The site on this target is a mostly helical, largely apolar surface. Many of its side chains are small alanines, set among a few larger leucines, valines and a phenylalanine, so a binder has to fill shallow spaces closely without forcing bulk into them. Threonines, a histidine and a glutamate interrupt the greasy surface, and each needs a partner that suits its polarity or charge.

The target is ribonucleoside-diphosphate reductase from Micromonosporaceae, possibly a single domain of it. This enzyme family makes the building blocks of DNA from those of RNA. Everything said here about structures and outcomes comes from computation; nothing has been measured.

Target sequence: MKIAESAVIRAVPRMRAGYTMEVRLGAETATLTAGALPDGRLGEVALRSGKHGSTLAGLTDAFSTAVTVALGHGAPLGVIAEELRGARFAPSGHTDDHEIATTSSVVDYVARRLTADFPLD

Starting binder, a 68-residue minibinder: SPSERGARIAIYALRFLIKNPDYIVDYLEEYGEFTEEFEEEVAEDLKEEIDDEEEAREVARTLRRLFN

This is the structural model for those sequences.
């Protein structure tokens, strides 16, 4: 148990299967796909937001690729999340994720969601 | 090692995306794509924080490819 005290409700290491989820952030909806490796560590991220062909869609595609490439080279999730956390840009604001009520950006949300769900190292 | 270098390049690219959203948005709105000129400008800027000039160029190239 090496997770922050307030985040460890069950007092167990975070291991889980991959998933796809939708979340509302401000006025936008985003879809997050998190792919787990056989050992339960995060191996792939696909974040989609914005209309097809829009700048937001392009940014989230680029973001997804960069994170996945970093993971593929063995970068720890904690290091990746540190780059994302606190980033400020739209969409931002209130979310419909009860564990993460507000965010400063979609990537800040992703950092907080993924570090809650997957091992940091 | 090759893995450590690859991870570093990807993290630098990610950092650039996160720290420069207005620059990226403005560039895409003006030019519609990231060009060879984008790559050169970004590589030069990255040399201020990346000591290895070849690594800085690889990060800029990676950034350009993320949008193709």
């Amino acid at each position: 148990m090496k997770i922050a005290e307030s985040a460890v409700i069950r007092a167990v290491p975070r291991m889980r299967a991959g998933y796809t989820m939708e979340v509302r952030l401000g006025a936008e909806t985003a879809t997050l796909t998190a792919g787990a490796l056989p050992d339960g560590r995060l191996g792939e991220v696909a974040l989609r937001s914005g209309k097809h062909g829009s700048t937001l869609a392009g940014l989230t595609d680029a973001f997804s690729t960069a994170v996945t490439v970093a993971l593929g080279h063995g970068a720890p999730l904690g290091v990746i999340a540190e780059e994302l956390r606190g980033a400020r840009f739209a969409p931002s604001g209130h979310t419909d994720d009860h564990e993460i009520a507000t965010t400063s950006s979609v990537v800040d949300y992703v950092a907080r969601r993924l570090t809650a769900d997957f091992p940091l190292d | 090692s090759p893995s450590e270098r690859g991870a570093r390049i990807a993290i630098y690219a990610l950092r650039f995306l996160i720290k420069n959203p207005d620059y990226i948005v403005d560039y895409l709105e003006e030019y519609g794509e990231f060009t060879e000129e984008f790559e050169e400008e970004v590589a030069e800027d990255l040399k201020e924080e990346i000591d290895d000039e070849e690594e800085a160029r690889e990060v800029a190239r990676t950034l350009r490819r993320l949008f193709n």

Helix 1 of the binder supplies most of the modelled interface. A7 meets the target's A75, A10 meets V69 and A70, and L14 reaches F63, A66, V67 and L84. L17 covers A62, I18 touches L84 and V107, and R15 forms a salt bridge with E83, which I11 also contacts. From helix 2, I24 meets L59, while V25 and L28 meet T55. From helix 4, L66 and F67 cover the stretch from G58 to A66.

Each round compares a variant with the parent sequence, the best design so far. A variant becomes the new parent only if it is predicted to be better.

Round 1: L66F

L66F puts an aromatic ring near the end of helix 4. Predicted binding is unchanged, and the parent sequence stays. L66 touches the target's A62, T65 and A66; F66 keeps all three and adds V69. The binder's L17 and I18 also pick up F63. The extra apolar contact probably adds little to a patch that leucine already covers.

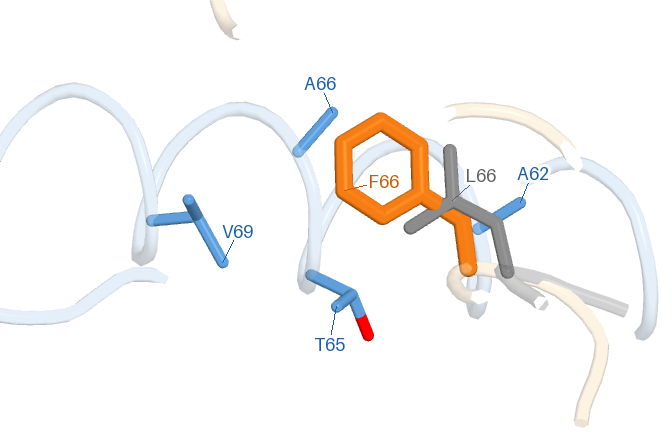
Close-up of L66F, with the old leucine in gray, the new phenylalanine in orange and the target's A62, T65, A66 and V69 in blue. Here and below, any dashes link polar atoms that lie close in one sampled model; a bond that most other predictions lack is treated as absent in the text.

Round 2: A7F, L17I, L66I

A7F and L17I fall in helix 1, and L66I in helix 4. The variant scores far below the parent sequence, which stays. The contacts do not show why: I17 still meets the target's A62, I66 keeps A62, T65 and A66, and F7 even adds P76 and V79 to A75. Crowding by the much larger F7 is one possibility, but the three changes come together and none can be singled out.

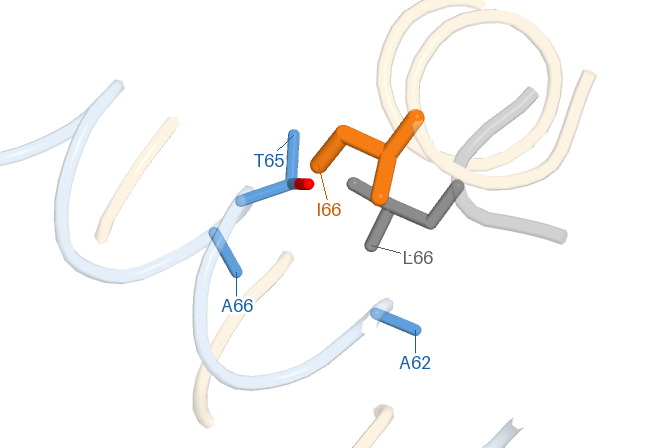
Close-up of L66I beside the target's A62, T65 and A66.

Round 3: S3Y, A7S, A10K

All three changes lie in helix 1, on the side that faces the target. Predicted binding is drastically reduced, and the parent sequence stays. Before the changes, A7 meets the target's A75, A10 meets V69 and A70, and S3 sits at the margin of H73. Afterwards the model no longer places these residues reliably, so there are no new contacts to interpret. Added polarity at 7 and 10 may suit the apolar neighbors poorly, but the round cannot separate the changes.

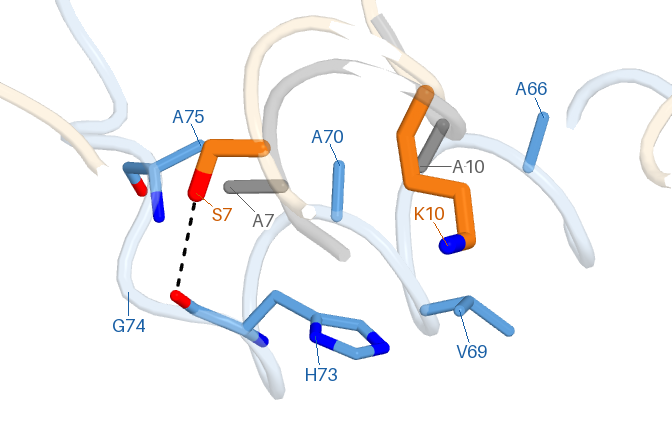
Close-up of A7S and A10K near the target's A66, V69, A70, H73, G74 and A75.

Round 4: L17W

L17W places the largest natural side chain in the middle of helix 1. It scores below the parent sequence, which is kept. L17 sits on the target's A62; W17 leaves it for L59 and F63. Meanwhile the binder's L14 loses F63 and I24 loses L59, although E29 gains a hydrogen bond to T55. The likely reason is size: the tryptophan seems to take over surface that its neighbors were using.

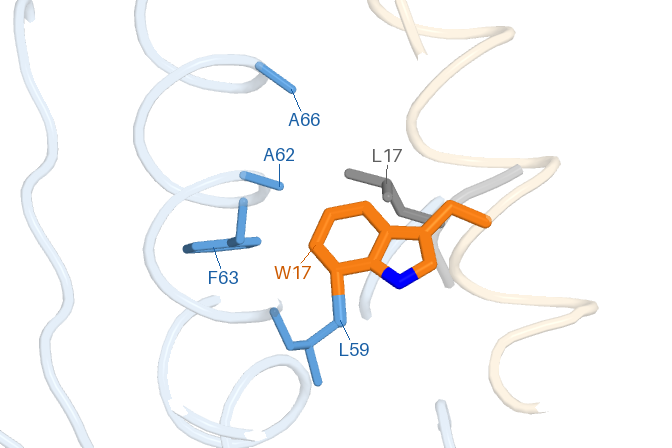
Close-up of L17W with the target's L59, A62, F63 and A66.

Round 5: G6Q

G6Q gives a bare position early in helix 1 a long polar side chain. Predicted affinity is no different, so the parent sequence stands. G6 has only marginal contact with the target's H73, whereas Q6 rests against it. In exchange, the binder's A7 loses A75. The gain and the loss may roughly cancel.

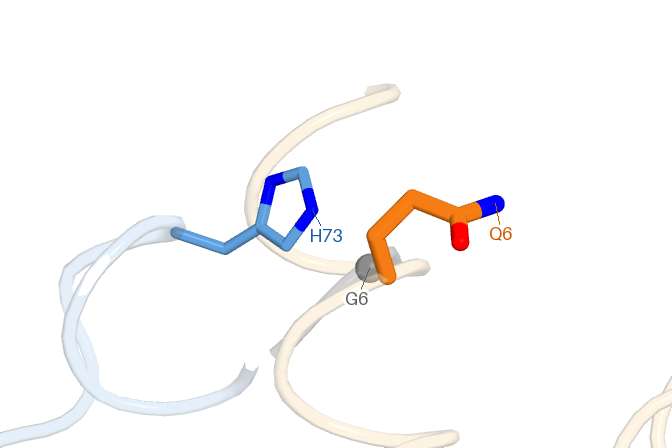
Close-up of G6Q beside the target's H73.

Round 6: L66E

L66E swaps a greasy side chain in helix 4 for a negatively charged one. Predicted binding is weaker, and the change is dropped. L66 covers the target's A62, T65 and A66, but E66 keeps only a marginal contact with T65. The binder's F67 shifts toward T65 and A66 and gives up L59, while E29 gains T55. A charge is probably a poor match for the alanines here, which leucine and phenylalanine both cover.

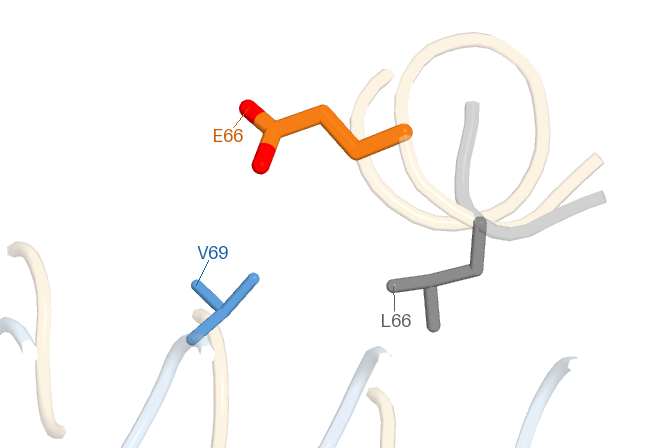
Close-up of L66E, with the old binder laid onto the new pose and the target's V69 drawn.

Round 7: A10E

A10E tests a negative charge alone at a helix 1 position facing the target's V69 and A70. Predicted binding holds level, and the parent sequence remains. E10 touches the same two residues as A10. The charge may stay partly exposed to water, which would make it tolerable. A charge at position 10 is therefore not enough by itself to explain the collapse in round 3.

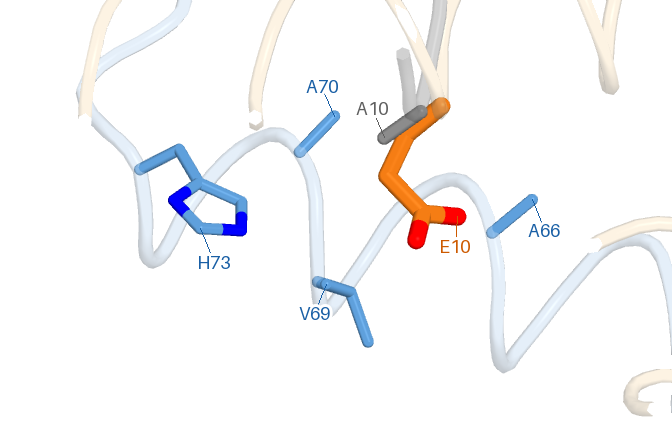
Close-up of A10E with the target's A66, V69, A70 and H73.

Round 8: L14V

L14V shortens a central side chain of helix 1. The variant scores level with the parent sequence, which stays in place. L14 reaches the target's F63, A66, V67 and L84; V14 keeps only A66 and V67. Around it, the binder's L17 and I18 pick up F63, and I11 picks up A75. These neighboring apolar contacts probably make up for the smaller side chain.

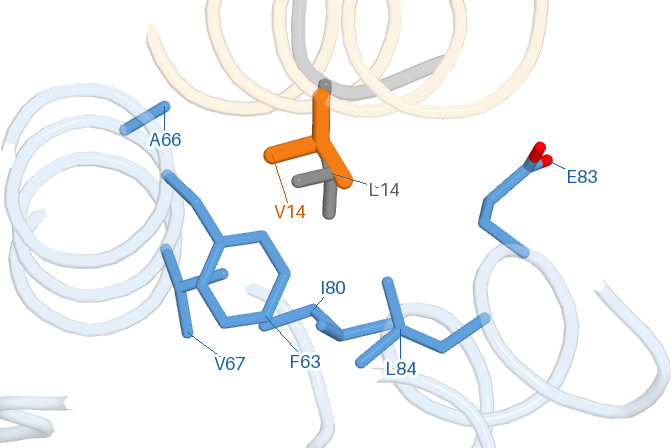
Close-up of L14V with the target's F63, A66, V67, I80, E83 and L84.

Round 9: L17F, I24L, F67I

This round changes one apolar residue in each of helices 1, 2 and 4. Predicted affinity is lower, and the parent sequence is retained. F17 trades the target's A62 for L59 and F63, as W17 does. L24 has only a slight hold on L59, and I67 keeps A62 but loses G58 and L59. V25 gains L59 and E29 gains T55. Losing the broad phenylalanine at 67 may matter, but the changes are not tested apart.

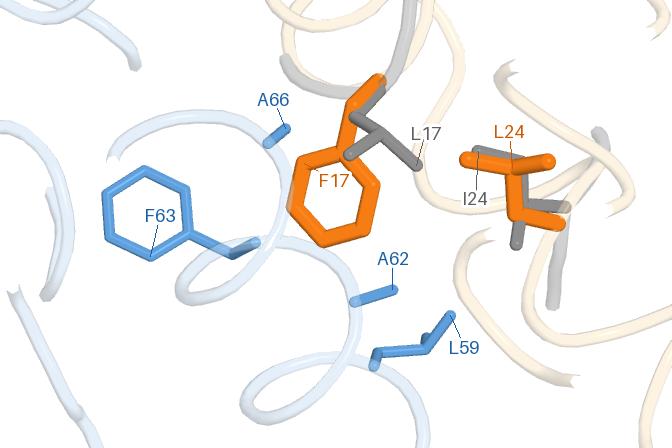
Close-up of L17F and I24L with the target's L59, A62, F63 and A66.

Round 10: A7P, I11H, L17E

Helix 1 takes three changes at once: a proline, a histidine and a glutamate. The variant scores far below the parent sequence, which stays. The original residues meet the target's A75, E83 and A62 in turn, but the model gives the variant no dependable placement. Proline tends to disrupt helices, and glutamate is a poor match for A62; either could contribute, and the round cannot say which does.

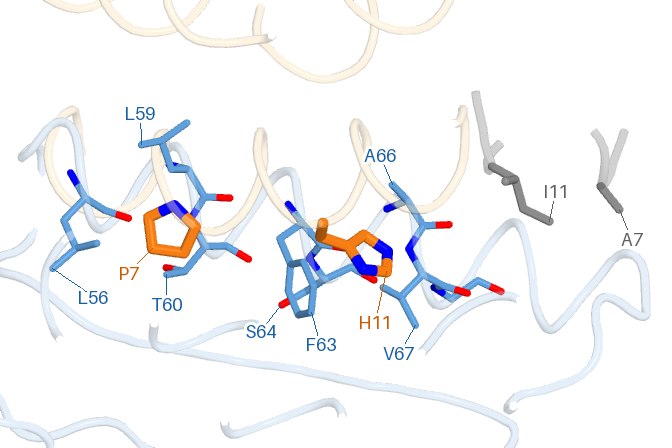
Close-up of A7P and I11H, with the variant laid onto the earlier design's pose near the target's L56, L59, T60, F63, S64, A66, V67 and T68.

Round 11: G6I

G6I puts a branched apolar side chain where round 5 puts glutamine. Predicted binding is improved, and I6 is carried into the new parent sequence. I6 settles against the target's H73, and the binder's S3 now touches H73 too. The cost is A7's contact with A75, I24's with L59 and L66's with A66. Q6 also reaches H73 without any gain, so the apolar character of isoleucine is a plausible reason for the difference.

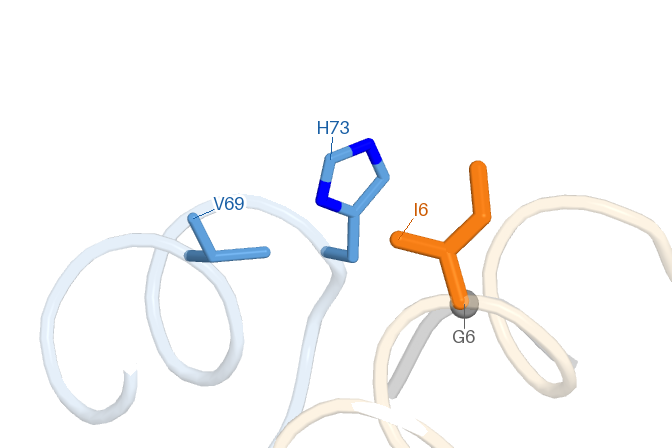
Close-up of G6I with the target's V69 and H73.

Round 12: L17M, I18S, L28I

Two changes are neighbors in helix 1, and the third is in helix 2. The variant scores above the parent sequence, and all three are carried forward alongside I6. M17 keeps the target's A62 and adds F63. S18 gives up L84 and V107 but makes a hydrogen bond to the backbone of E83. I28 stays on T55, as L28 does. Nearby, I11 gains I80 and R15 gains further contact with E83. Slim, flexible M17 and polar S18 both look well matched to their surroundings, though credit cannot be divided among the three.

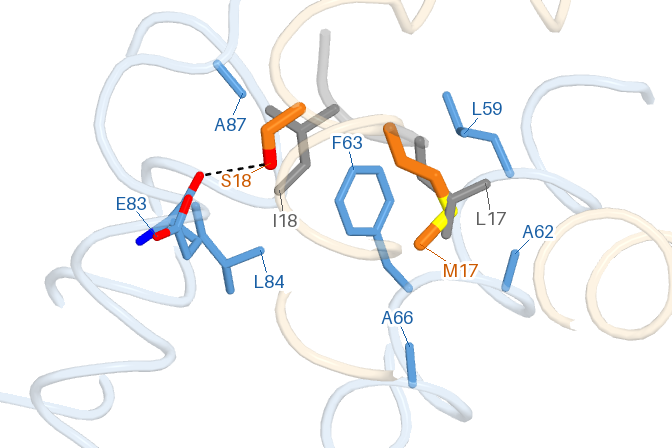
Close-up of L17M and I18S with the target's L59, A62, F63, A66, E83, L84 and A87.

Round 13: I11V

I11V trims an apolar side chain in helix 1. Predicted binding stays the same, and the parent sequence is kept. I11 touches the target's A75, I80 and E83; V11 keeps E83, loses the other two and gains V79. The binder's L66 also regains A66. Valine is still apolar, which may be enough at this spot.

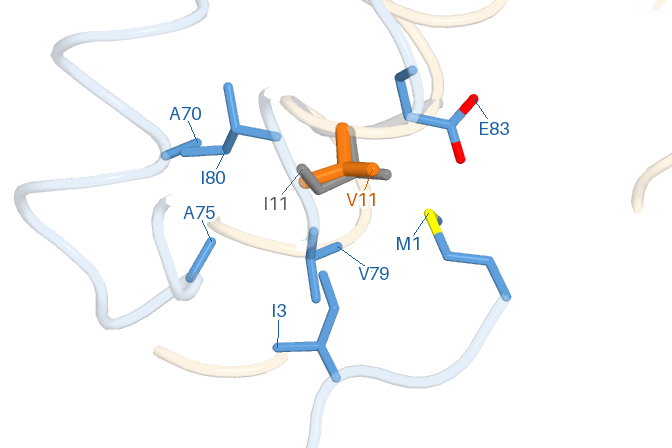
Close-up of I11V with the target's M1, I3, A70, A75, V79, I80 and E83.

Round 14: E29H

E29H replaces an acidic side chain in helix 2 with an aromatic, more weakly charged one. It makes no difference to predicted affinity, and E29 stays. E29 lies against the target's T55, while H29 has no lasting contact, and the binder's I28 loses T55 as well. These contacts probably contribute little to predicted binding.

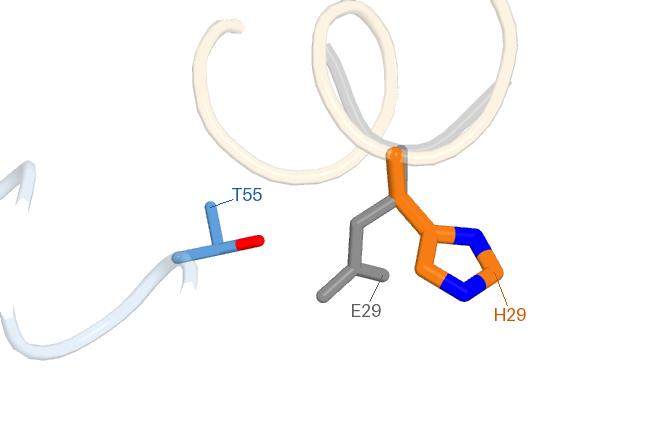
Close-up of E29H near the target's T55.

Round 15: I11L

I11L changes the shape of the side chain at 11 but hardly its size. The variant scores on a par with the parent sequence, which remains. L11 keeps the target's A75 and I80 and exchanges E83 for V79. As with valine, one apolar side chain seems able to stand in for another here.

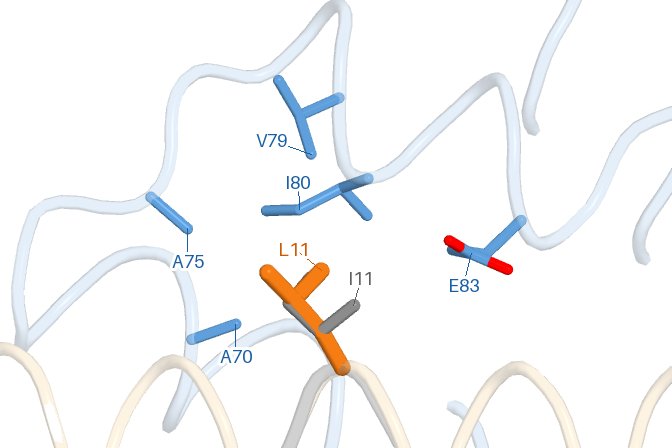
Close-up of I11L with the target's A70, A75, V79, I80 and E83.

Round 16: S18L, F34W, L66I

These changes fall in helix 1, a loop and helix 4. Predicted binding is reduced, and the parent sequence stays. L18 reaches the target's F63, L84 and V107 but loses the hydrogen bond to E83's backbone. W34, like F34, has no lasting target contact, and I66 adds A66 to A62 and T65. Elsewhere, E29 gains a hydrogen bond to T55, while I11 loses I80, P21 loses F89 and I28 loses T55. The lost polar contact at 18 may matter, but the changes are not separated.

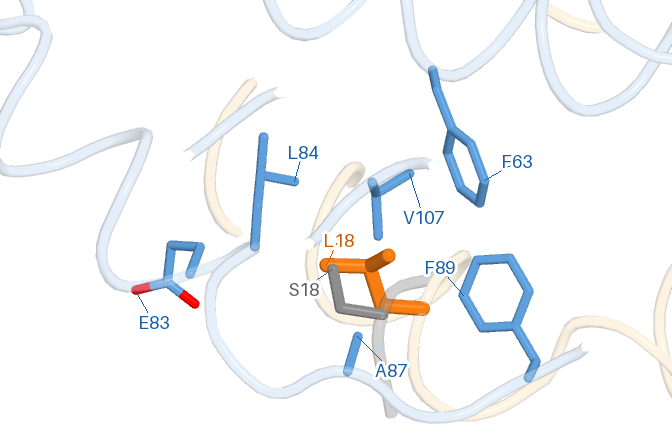
Close-up of S18L with the target's F63, E83, L84, A87, F89 and V107.

The best design

The best design is the parent sequence from round 12. It carries G6I, L17M, I18S and L28I, and its predicted binding is far stronger than that of the starting binder.

Final sequence: SPSERIARIAIYALRFMSKNPDYIVDYIEEYGEFTEEFEEEVAEDLKEEIDDEEEAREVARTLRRLFN

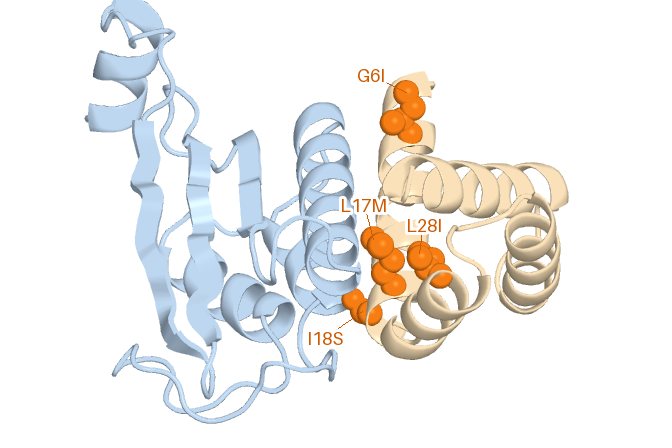
The whole final complex, with the target in pale blue, the binder in pale orange and the side chains that differ from the start shown as orange spheres.

What this target wants from a binder

The predictions favor a helix 1 that covers the apolar surface with side chains of fitted size. Position 6 favors apolar isoleucine against the target's H73; glutamine touches the same residue without benefit. Position 17, over A62 and F63, appears to want something slim and flexible. Methionine appears in an improved combination, while tryptophan alone is predicted to be worse and phenylalanine appears in a weaker combination.

Positions 11 and 14 need apolar side chains, but their exact shape looks forgiving. Position 10 tolerates either alanine or glutamate. At 18, serine bonded to E83's backbone looks better than a greasy residue, though it is tested only in combinations. R15 keeps its salt bridge with E83 in the final model and is never varied.

In helix 4, position 66 accepts leucine or phenylalanine but not glutamate; isoleucine appears only in weaker combinations, so its own effect is unclear. F67 covers G58, L59 and A62 and is worth keeping, although its replacement is never tested alone. Around T55, the side chain at 29 seems to matter little.

The main things to avoid are a charge at 66, a bulky aromatic at 17, and several simultaneous changes along helix 1 that include position 7. All three such combinations are predicted to be far worse, though none shows that position 7 is the cause.